The starting design is a 125-residue nanobody that lies across a helical surface of cingulin from Streptococcus sanguinis.

Target sequence: MLDRKERQKLDDAHDLRLKQFFRAEVILDSRMEEFEQHSHGLMEKVMEAFRAVPDASASPYLYKLEENLHDYRKEYNGMIDDILEQRYHENRSYYQKLDEK

Starting nanobody: QVQLVESGGGSVQAGGSLRLSCAASGTTLFILAMGWFRQAPGKEREGVAALFTDDGETYYADSVKGRFTVSLDNAKNTVYLQMNSLKPEDTALYYCAAGPLFVGDLLSPDEYEYWGQGTQVTVSA

In silico complex, binder last:
Amino acid sequence: MLDRKERQKLDDAHDLRLKQFFRAEVILDSRMEEFEQHSHGLMEKVMEAFRAVPDASASPYLYKLEENLHDYRKEYNGMIDDILEQRYHENRSYYQKLDEK
Amino acid sequence: QVQLVESGGGSVQAGGSLRLSCAASGTTLFILAMGWFRQAPGKEREGVAALFTDDGETYYADSVKGRFTVSLDNAKNTVYLQMNSLKPEDTALYYCAAGPLFVGDLLSPDEYEYWGQGTQVTVSA
């Protein structure tokens, strides 16, 4: 069905795509974690700054920071789900190509 | 969500230079690849130049190697395409593209989720 060179090309392409999905997952995890830590740090700094200003409220700024963090977490979750779905389709496509003819 | 806005297109004589810019906004933290594509009338959209946003590794179509340079300003989430030694064959509508997911061929338009509206480049003989 496939000769040795054709099979090797198919396997190499499959392996590369799987490595690329893993690379994307690792990068996204790292960026989301750093962003969460940065966002919580900003919230703490806002709360500290407003302790010295009794006539002002921190709540509008804290709300915006939390909303932004929520939006990023939702996007991150969607991208992780997309990676898992694409990995599933890549594996399925690969095994279908092995079985053709 | 990501929005892409291209600028810098225009008309130039053969041998001239142009620099295209593409500013990304929105949830740009998760953009893993950015690239430039072009489409001439009656032809399919083709990849011109692209890069990974994490390490800046670049890829070019054979037709533009040595003449075009793609680069990224991470601080501004802006990708540039420096086009030198322009030829009439480079005339096209140039698109910026960005992908939140990595895939195997950065010069394939099928791999990109987000697209700009395009900027026209016209090179006269």
């Amino acid at each position: 069905m496939l000769d040795r060179k054709e099979r090797q090309k198919l396997d190499d392409a499959h392996d590369l795509r799987l490595k690329q999905f893993f690379r994307a997952e690792v990068i996204l995890d790292s960026r989301m974690e750093e962003f969460e830590q940065h966002s919580h740090g900003l919230m703490e700094k806002v709360m500290e700054a407003f302790r010295a200003v009794p006539d002002a409220s921190a709540s509008p700024y804290l709300y915006k920071l939390e909303e932004n963090l929520h939006d990023y977490r939702k996007e991150y979750n969607g991208m992780i789900d997309d990676i898992l779905e694409q990995r599933y389709h890549e594996n399925r496509s690969y095994y279908q190509k092995l079985d053709e003819k | 969500q990501v929005q892409l806005v291209e600028s810098g297109g225009g008309s130039v004589q053969a041998g001239g230079s142009l620099r295209l810019s593409c500013a990304a906004s929105g949830t740009t933290l998760f953009i893993l690849a950015m690239g430039w594509f072009r489409q001439a009338p009656g032809k399919e959209r083709e990849g011109v130049a692209a890069l990974f946003t994490d390490d800046g590794e670049t890829y070019y179509a054979d037709s533009v190697k040595g003449r075009f340079t793609v680069s990224l300003d991470n601080a501004k989430n802006t990708v540039y395409l420096q086009m030198n030694s322009l030829k009439p064959e480079d005339t096209a509508l140039y698109y910026c593209a960005a992908g939140p997911l990595f895939v195997g061929d950065l010069l394939s338009p099928d791999e990109y989720e987000y697209w700009g509206q395009g900027t026209q480049v016209t090179v006269s003989a």

All structures and binding outcomes here are computed rather than measured. Residues are numbered sequentially along each chain, not by an antibody scheme.

CDR1 supplies most of the packing. Its T27 rests on target Y72, L29 on target R31, F35 and Y72, and L32 on target A24, I27 and L28, while F30 sits among target L28, M32, Y72, E75, Y76 and M79. Binder L29 and I31 make backbone hydrogen bonds to target R31. In CDR2, F52 leans on target R23, with which D54 and D55 form salt bridges. In CDR3, P100 meets target M79, and G104 and Y114 hydrogen-bond to target Q20 and E75, respectively.

## Trial 1: L32Y

Per the model, L32Y probably lowers affinity for the target. The leucine fits against nonpolar target A24, I27 and L28, whereas the tyrosine variant cannot be placed reliably. A larger ring with a polar tip may crowd this patch. The starting design remains the parent, on which the next trial builds.

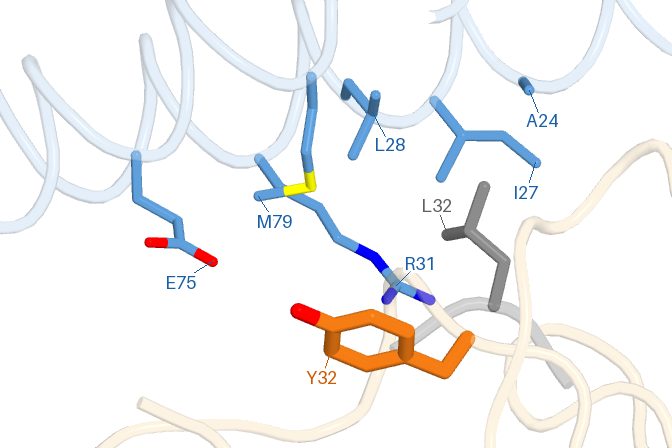
L32Y laid onto the parent's pose near target A24, I27 and L28, with the old side chain gray, the new one orange and target residues blue. Here and below, any dashes link polar atoms that lie close in one sampled model; the text follows the consensus of the predictions, so the two can differ.

## Trial 2: T53I+F102L

The predicted affinity conferred by T53I+F102L trails that of the parent. Beforehand, binder T53 only grazes target R31, and binder F102 brushes target Q20, F21 and A24. The variant has no dependable pose, and such light contacts do not explain the loss. Neither substitution is kept.

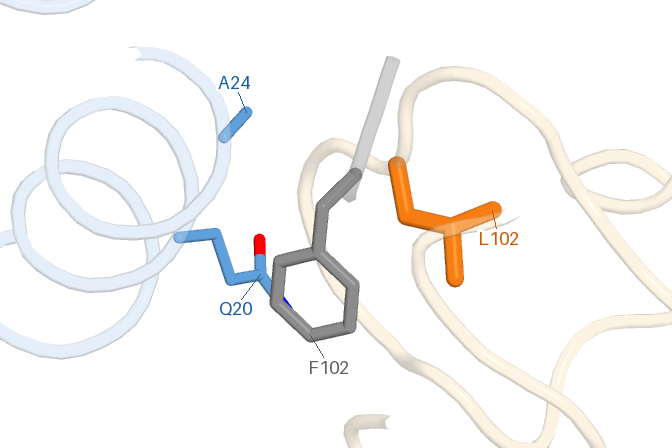
F102L beside target Q20 and A24.

## Trial 3: T27R+E111N

Bearing T27R+E111N, the binder is predicted to bind far more strongly, and it becomes the parent. Binder R27 preserves the packing on target Y72 and adds salt bridges to target D71 and E75, although binder P100 slips away from target M79. Binder position 111 has no steady contact before or after. A long cation reaching an acidic patch is the likely explanation, but this trial does not separate the substitutions.

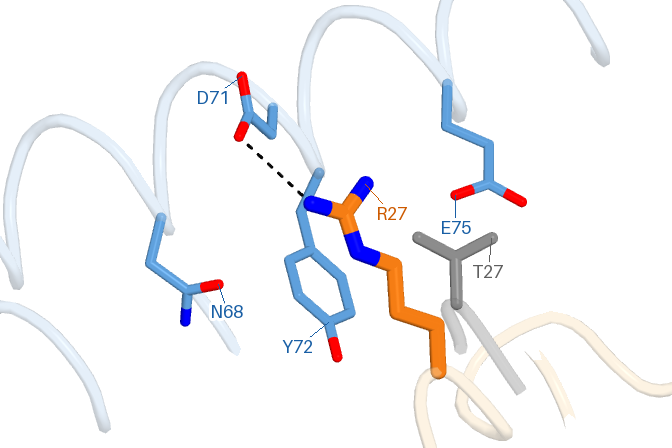
T27R with target D71, Y72 and E75.

## Trial 4: F30Y+D55S+G104A

According to the model, F30Y+D55S+G104A probably lowers affinity sharply, so the parent stands. No reliable binding geometry emerges. F30Y adds a hydroxyl among largely hydrophobic target residues, D55S removes the charge paired with target R23, and G104A adds a methyl group near target Q20. Any of these could contribute.

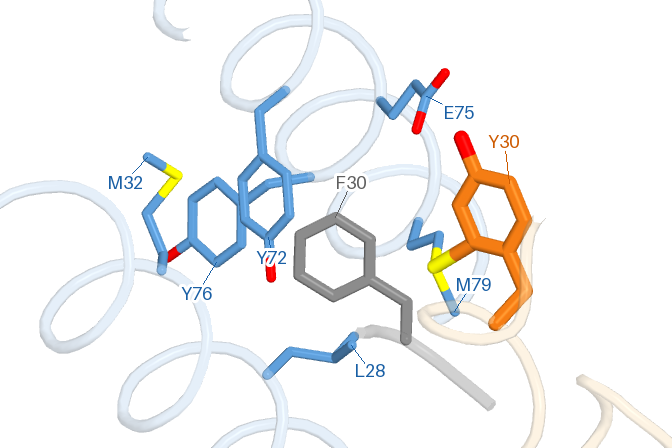
F30Y among target L28, M32, Y72, E75, Y76 and M79.

## Trial 5: I31R

The computed affinity with I31R falls far below the parent's, and the substitution is dropped. Binder I31 engages target R31 through a backbone hydrogen bond, which arginine could in principle retain, yet the variant's placement is uncertain. That contact does not explain the result; the isoleucine may help shape CDR1.

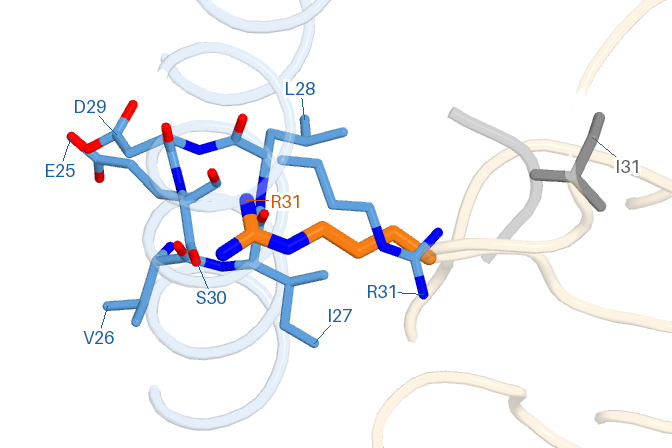
I31R laid onto the parent's pose beside target E25 through R31.

## Trial 6: R27I+T53I+D55Q

Carrying R27I+T53I+D55Q, the binder is expected to bind much less strongly, and the parent is retained. The substitutions remove the charges that pair with target D71, E75 and R23, along with the threonine that now hydrogen-bonds to target R31. The model finds no convincing pose. Lost polar pairing is a plausible cause, though each substitution's share is unknown.

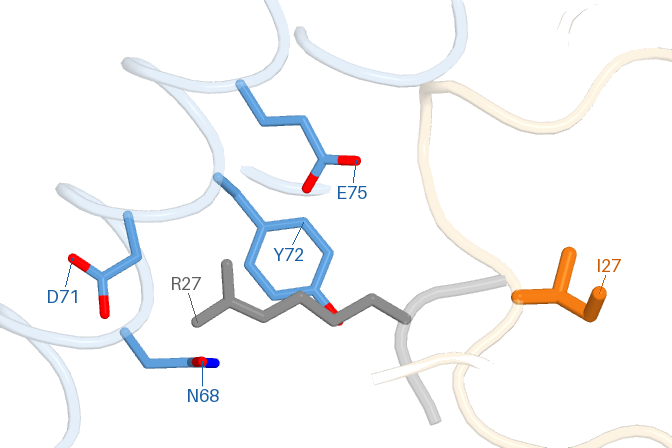
R27I laid onto the parent's pose near target D71, Y72 and E75.

## Trial 7: R27E

Per the model, R27E probably reduces affinity. The salt bridges to target D71 and E75 give way to a carboxylate close to target E75, and binder F30 loses touch with target M32. Trading attraction for like charges plausibly accounts for the decline, and the arginine stays.

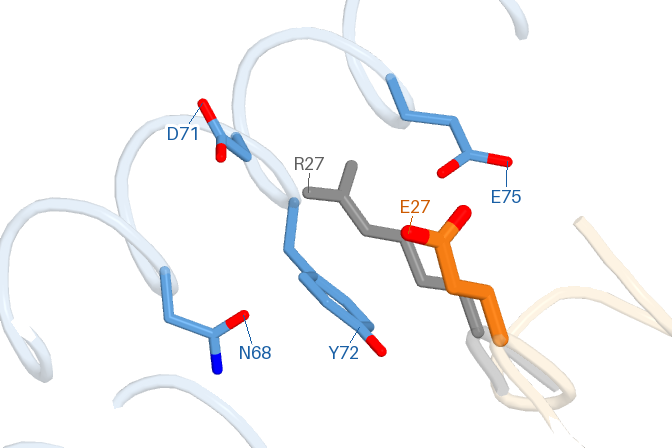
R27E with target D71, Y72 and E75.

## Trial 8: L29I

The modelled affinity conferred by L29I exceeds that of the parent, so it is carried forward. Isoleucine keeps leucine's packing on target R31, F35 and Y72 and its backbone hydrogen bond to target R31. Elsewhere, binder F102 gains target D82 and binder F30 releases target L28. Branching nearer the backbone may settle the loop, but the local contacts show no clear cause.

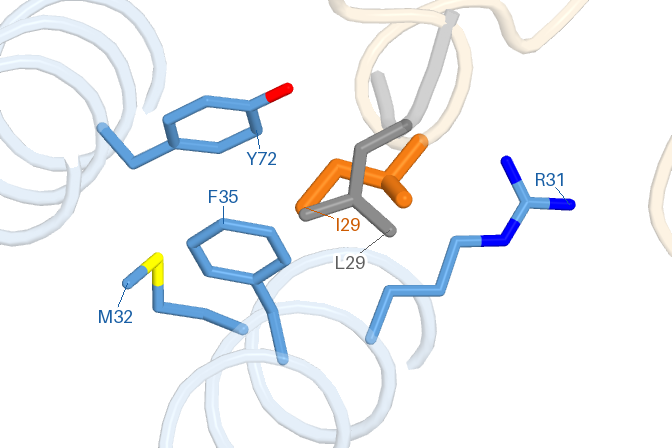
L29I against target R31, M32, F35 and Y72.

## Trial 9: R27T+I29L

With R27T+I29L, the binder is predicted to bind far less strongly, and both reversions are discarded. Binder position 29 keeps its contacts, while T27 holds target Y72 but cannot form the salt bridges to target D71 and E75. This variant is the starting design plus E111N, which supports the inference that arginine drives the gain in trial 3.

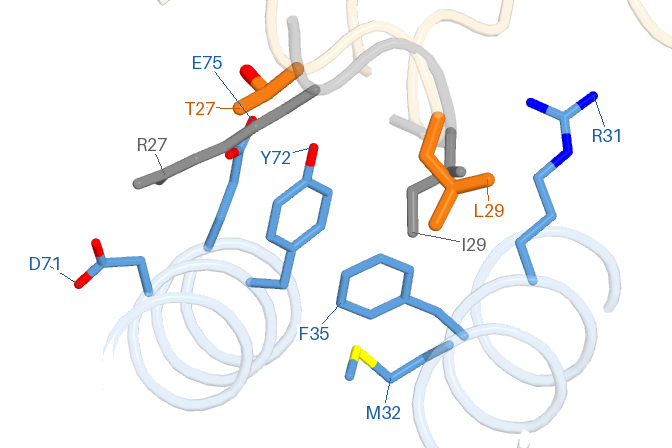
R27T+I29L with target R31, F35, D71, Y72 and E75.

## Trial 10: R27T+I29L+L32F

The model indicates that R27T+I29L+L32F probably lowers affinity greatly, leaving the parent in place. The reversions alone still give a defined pose, but adding L32F leaves none that can be trusted. As with L32Y, an aromatic ring seems a poor fit where leucine meets target A24 and L28.

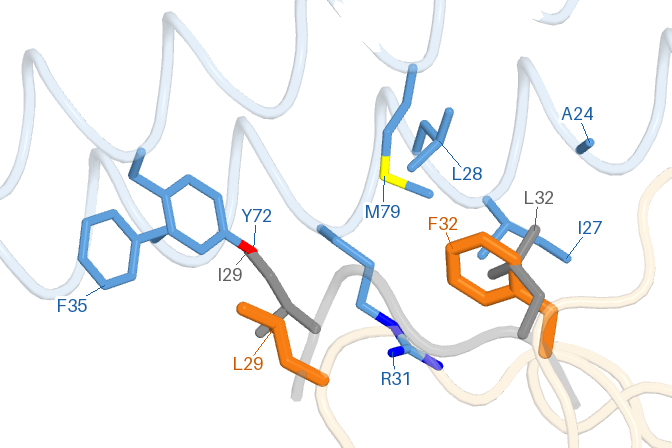
I29L and L32F with target A24, L28, R31, F35 and Y72.

## Trial 11: F30H

The predicted affinity conferred by F30H trails the parent's by a wide margin. Phenylalanine nestles against target Y72, E75, Y76 and M79, while the histidine variant finds no settled position. A smaller, more polar ring probably serves this mostly hydrophobic surface poorly. The parent keeps F30.

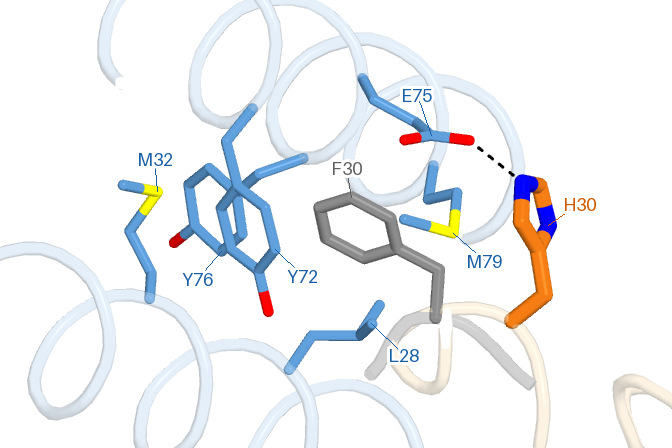
F30H among target Y72, E75, Y76 and M79.

## Trial 12: R27Y+F102L

Bearing R27Y+F102L, the binder is expected to bind less strongly, and neither substitution is adopted. Binder Y27 lies against target Y72 and E75 without salt bridges. Binder position 102 gives up target F21, A24, M79, D82 and I83 for packing on target R23 and a backbone hydrogen bond to target Q20. Either the lost charge or the rearranged CDR3 contacts could be responsible.

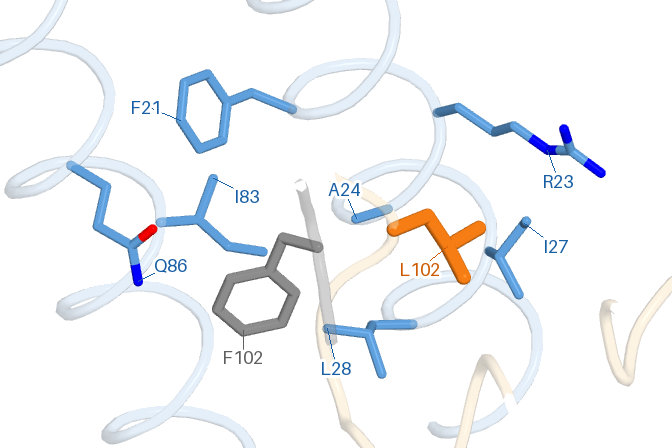
F102L with target F21, R23, A24 and I83.

## Trial 13: I31T

Per the model, I31T probably weakens affinity severely, so isoleucine remains. As with I31R, the variant cannot be positioned with confidence, although the parent's contact here is only a backbone hydrogen bond to target R31. Both replacements are more polar, suggesting that a hydrophobic side chain supports the loop from within.

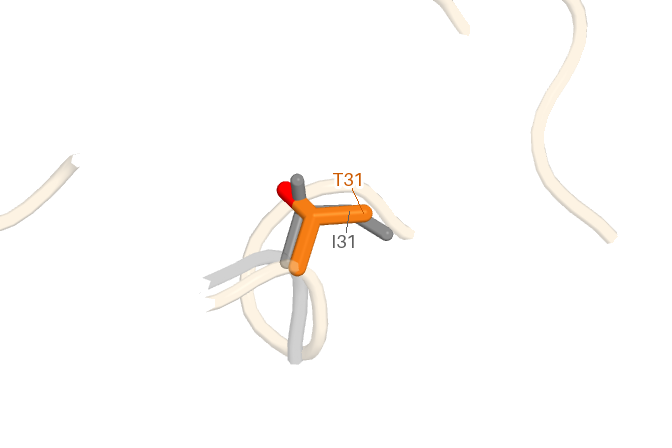
I31T, with no target residue near enough to be drawn.

## Trial 14: D54H

The computed affinity with D54H lies far below that of the parent, which is retained. Histidine touches target R23 and I27 but lacks aspartate's salt bridge to target R23. It may offer too little packing to repay that loss, even with binder P100 regaining target M79.

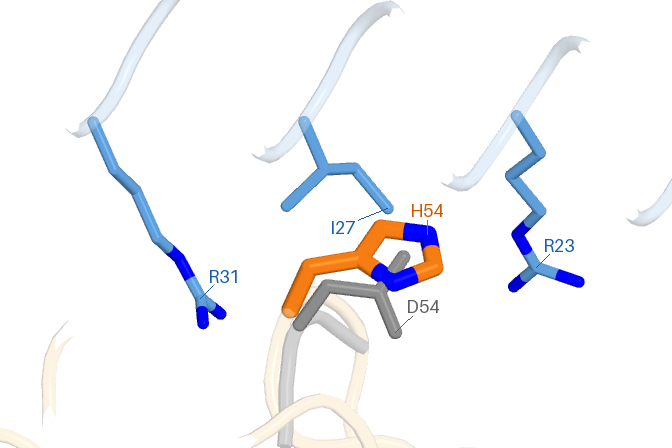
D54H beside target R23, I27 and R31.

## Trial 15: P100K+V103I

Carrying P100K+V103I, the binder is predicted to bind more strongly and becomes the parent. Where proline only skims target M79, lysine packs against it and forms a salt bridge to target E75. Binder I103 covers target R17, Q20 and F21, as valine does, while binder L32 and F102 shed some packing. The new charge pair is a plausible cause, though neither substitution is tested alone.

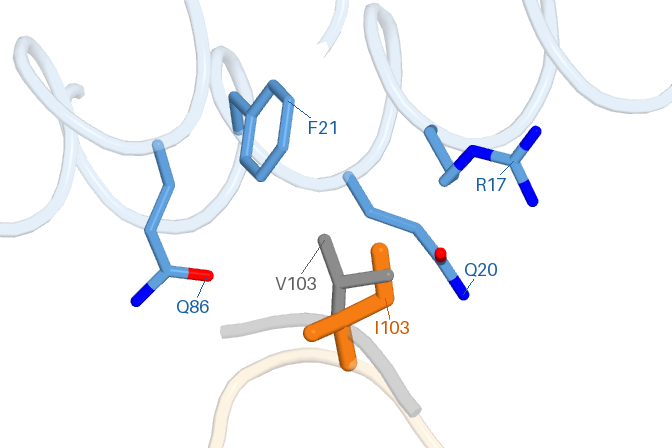
V103I against target R17, Q20 and F21.

## Trial 16: D54Y+F102V+L106P

According to the model, D54Y+F102V+L106P probably boosts affinity, and all three are kept. Binder Y54 forfeits the salt bridge but spreads across target R23, A24 and I27, perhaps compensating in a way histidine cannot. Binder position 102 leaves target F21, A24, I83 and Q86 and merely brushes target Q20; binder position 106 has no steady contact in either form. Binder L32, K100 and L101 gain packing on target A24, E75 and D82, respectively. The benefit cannot be assigned to one substitution.

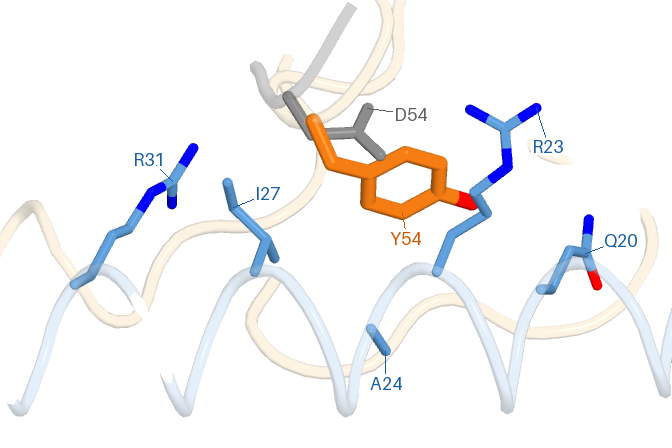
D54Y across target R23, A24 and I27.

## The final design and what the target favors

The best design is that of trial 16, which carries T27R+L29I+D54Y+P100K+F102V+V103I+L106P+E111N. Its interface is modelled with confidence, and its predicted binding is far stronger than that of the starting design.

Final nanobody: QVQLVESGGGSVQAGGSLRLSCAASGRTIFILAMGWFRQAPGKEREGVAALFTYDGETYYADSVKGRFTVSLDNAKNTVYLQMNSLKPEDTALYYCAAGKLVIGDPLSPDNYEYWGQGTQVTVSA

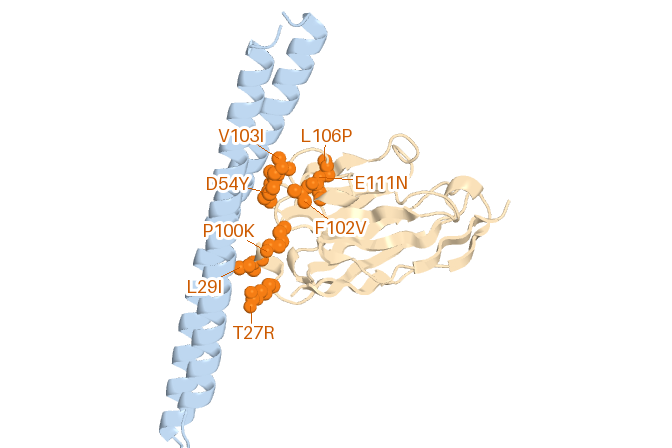
The final complex, with the target pale blue, the binder pale orange and side chains that differ from the start as orange spheres.

The predictions favor a hydrophobic CDR1 core flanked by complementary charges. In that core, the binder does best with isoleucine at 29 against target F35 and Y72, phenylalanine at 30 against target Y72, Y76 and M79, and leucine at 32 against target A24 and L28. Isoleucine is also preferred at binder position 31, which joins positions 29 and 53 in hydrogen-bonding to target R31.

Around the core, the favored binder presents long, positive side chains to the acidic patch: R27 to target D71 and E75 and, on less direct evidence, K100 to target E75. Binder D55 pairs with target R23, while position 54 appears to need either a negative charge or broad packing. In CDR3, aliphatic L101 covers target D82 and I83, I103 covers target R17, Q20 and F21, and G104 makes a backbone hydrogen bond to target Q20.

The predictions argue against giving up the binder's positive charge at 27, placing histidine at 30 or 54, putting polar residues at 31, or introducing aromatic rings at 32. F30Y, T53I, F102L, G104A and neutral replacements for binder D55 also warrant caution, though they fare poorly only in combinations and are untested alone.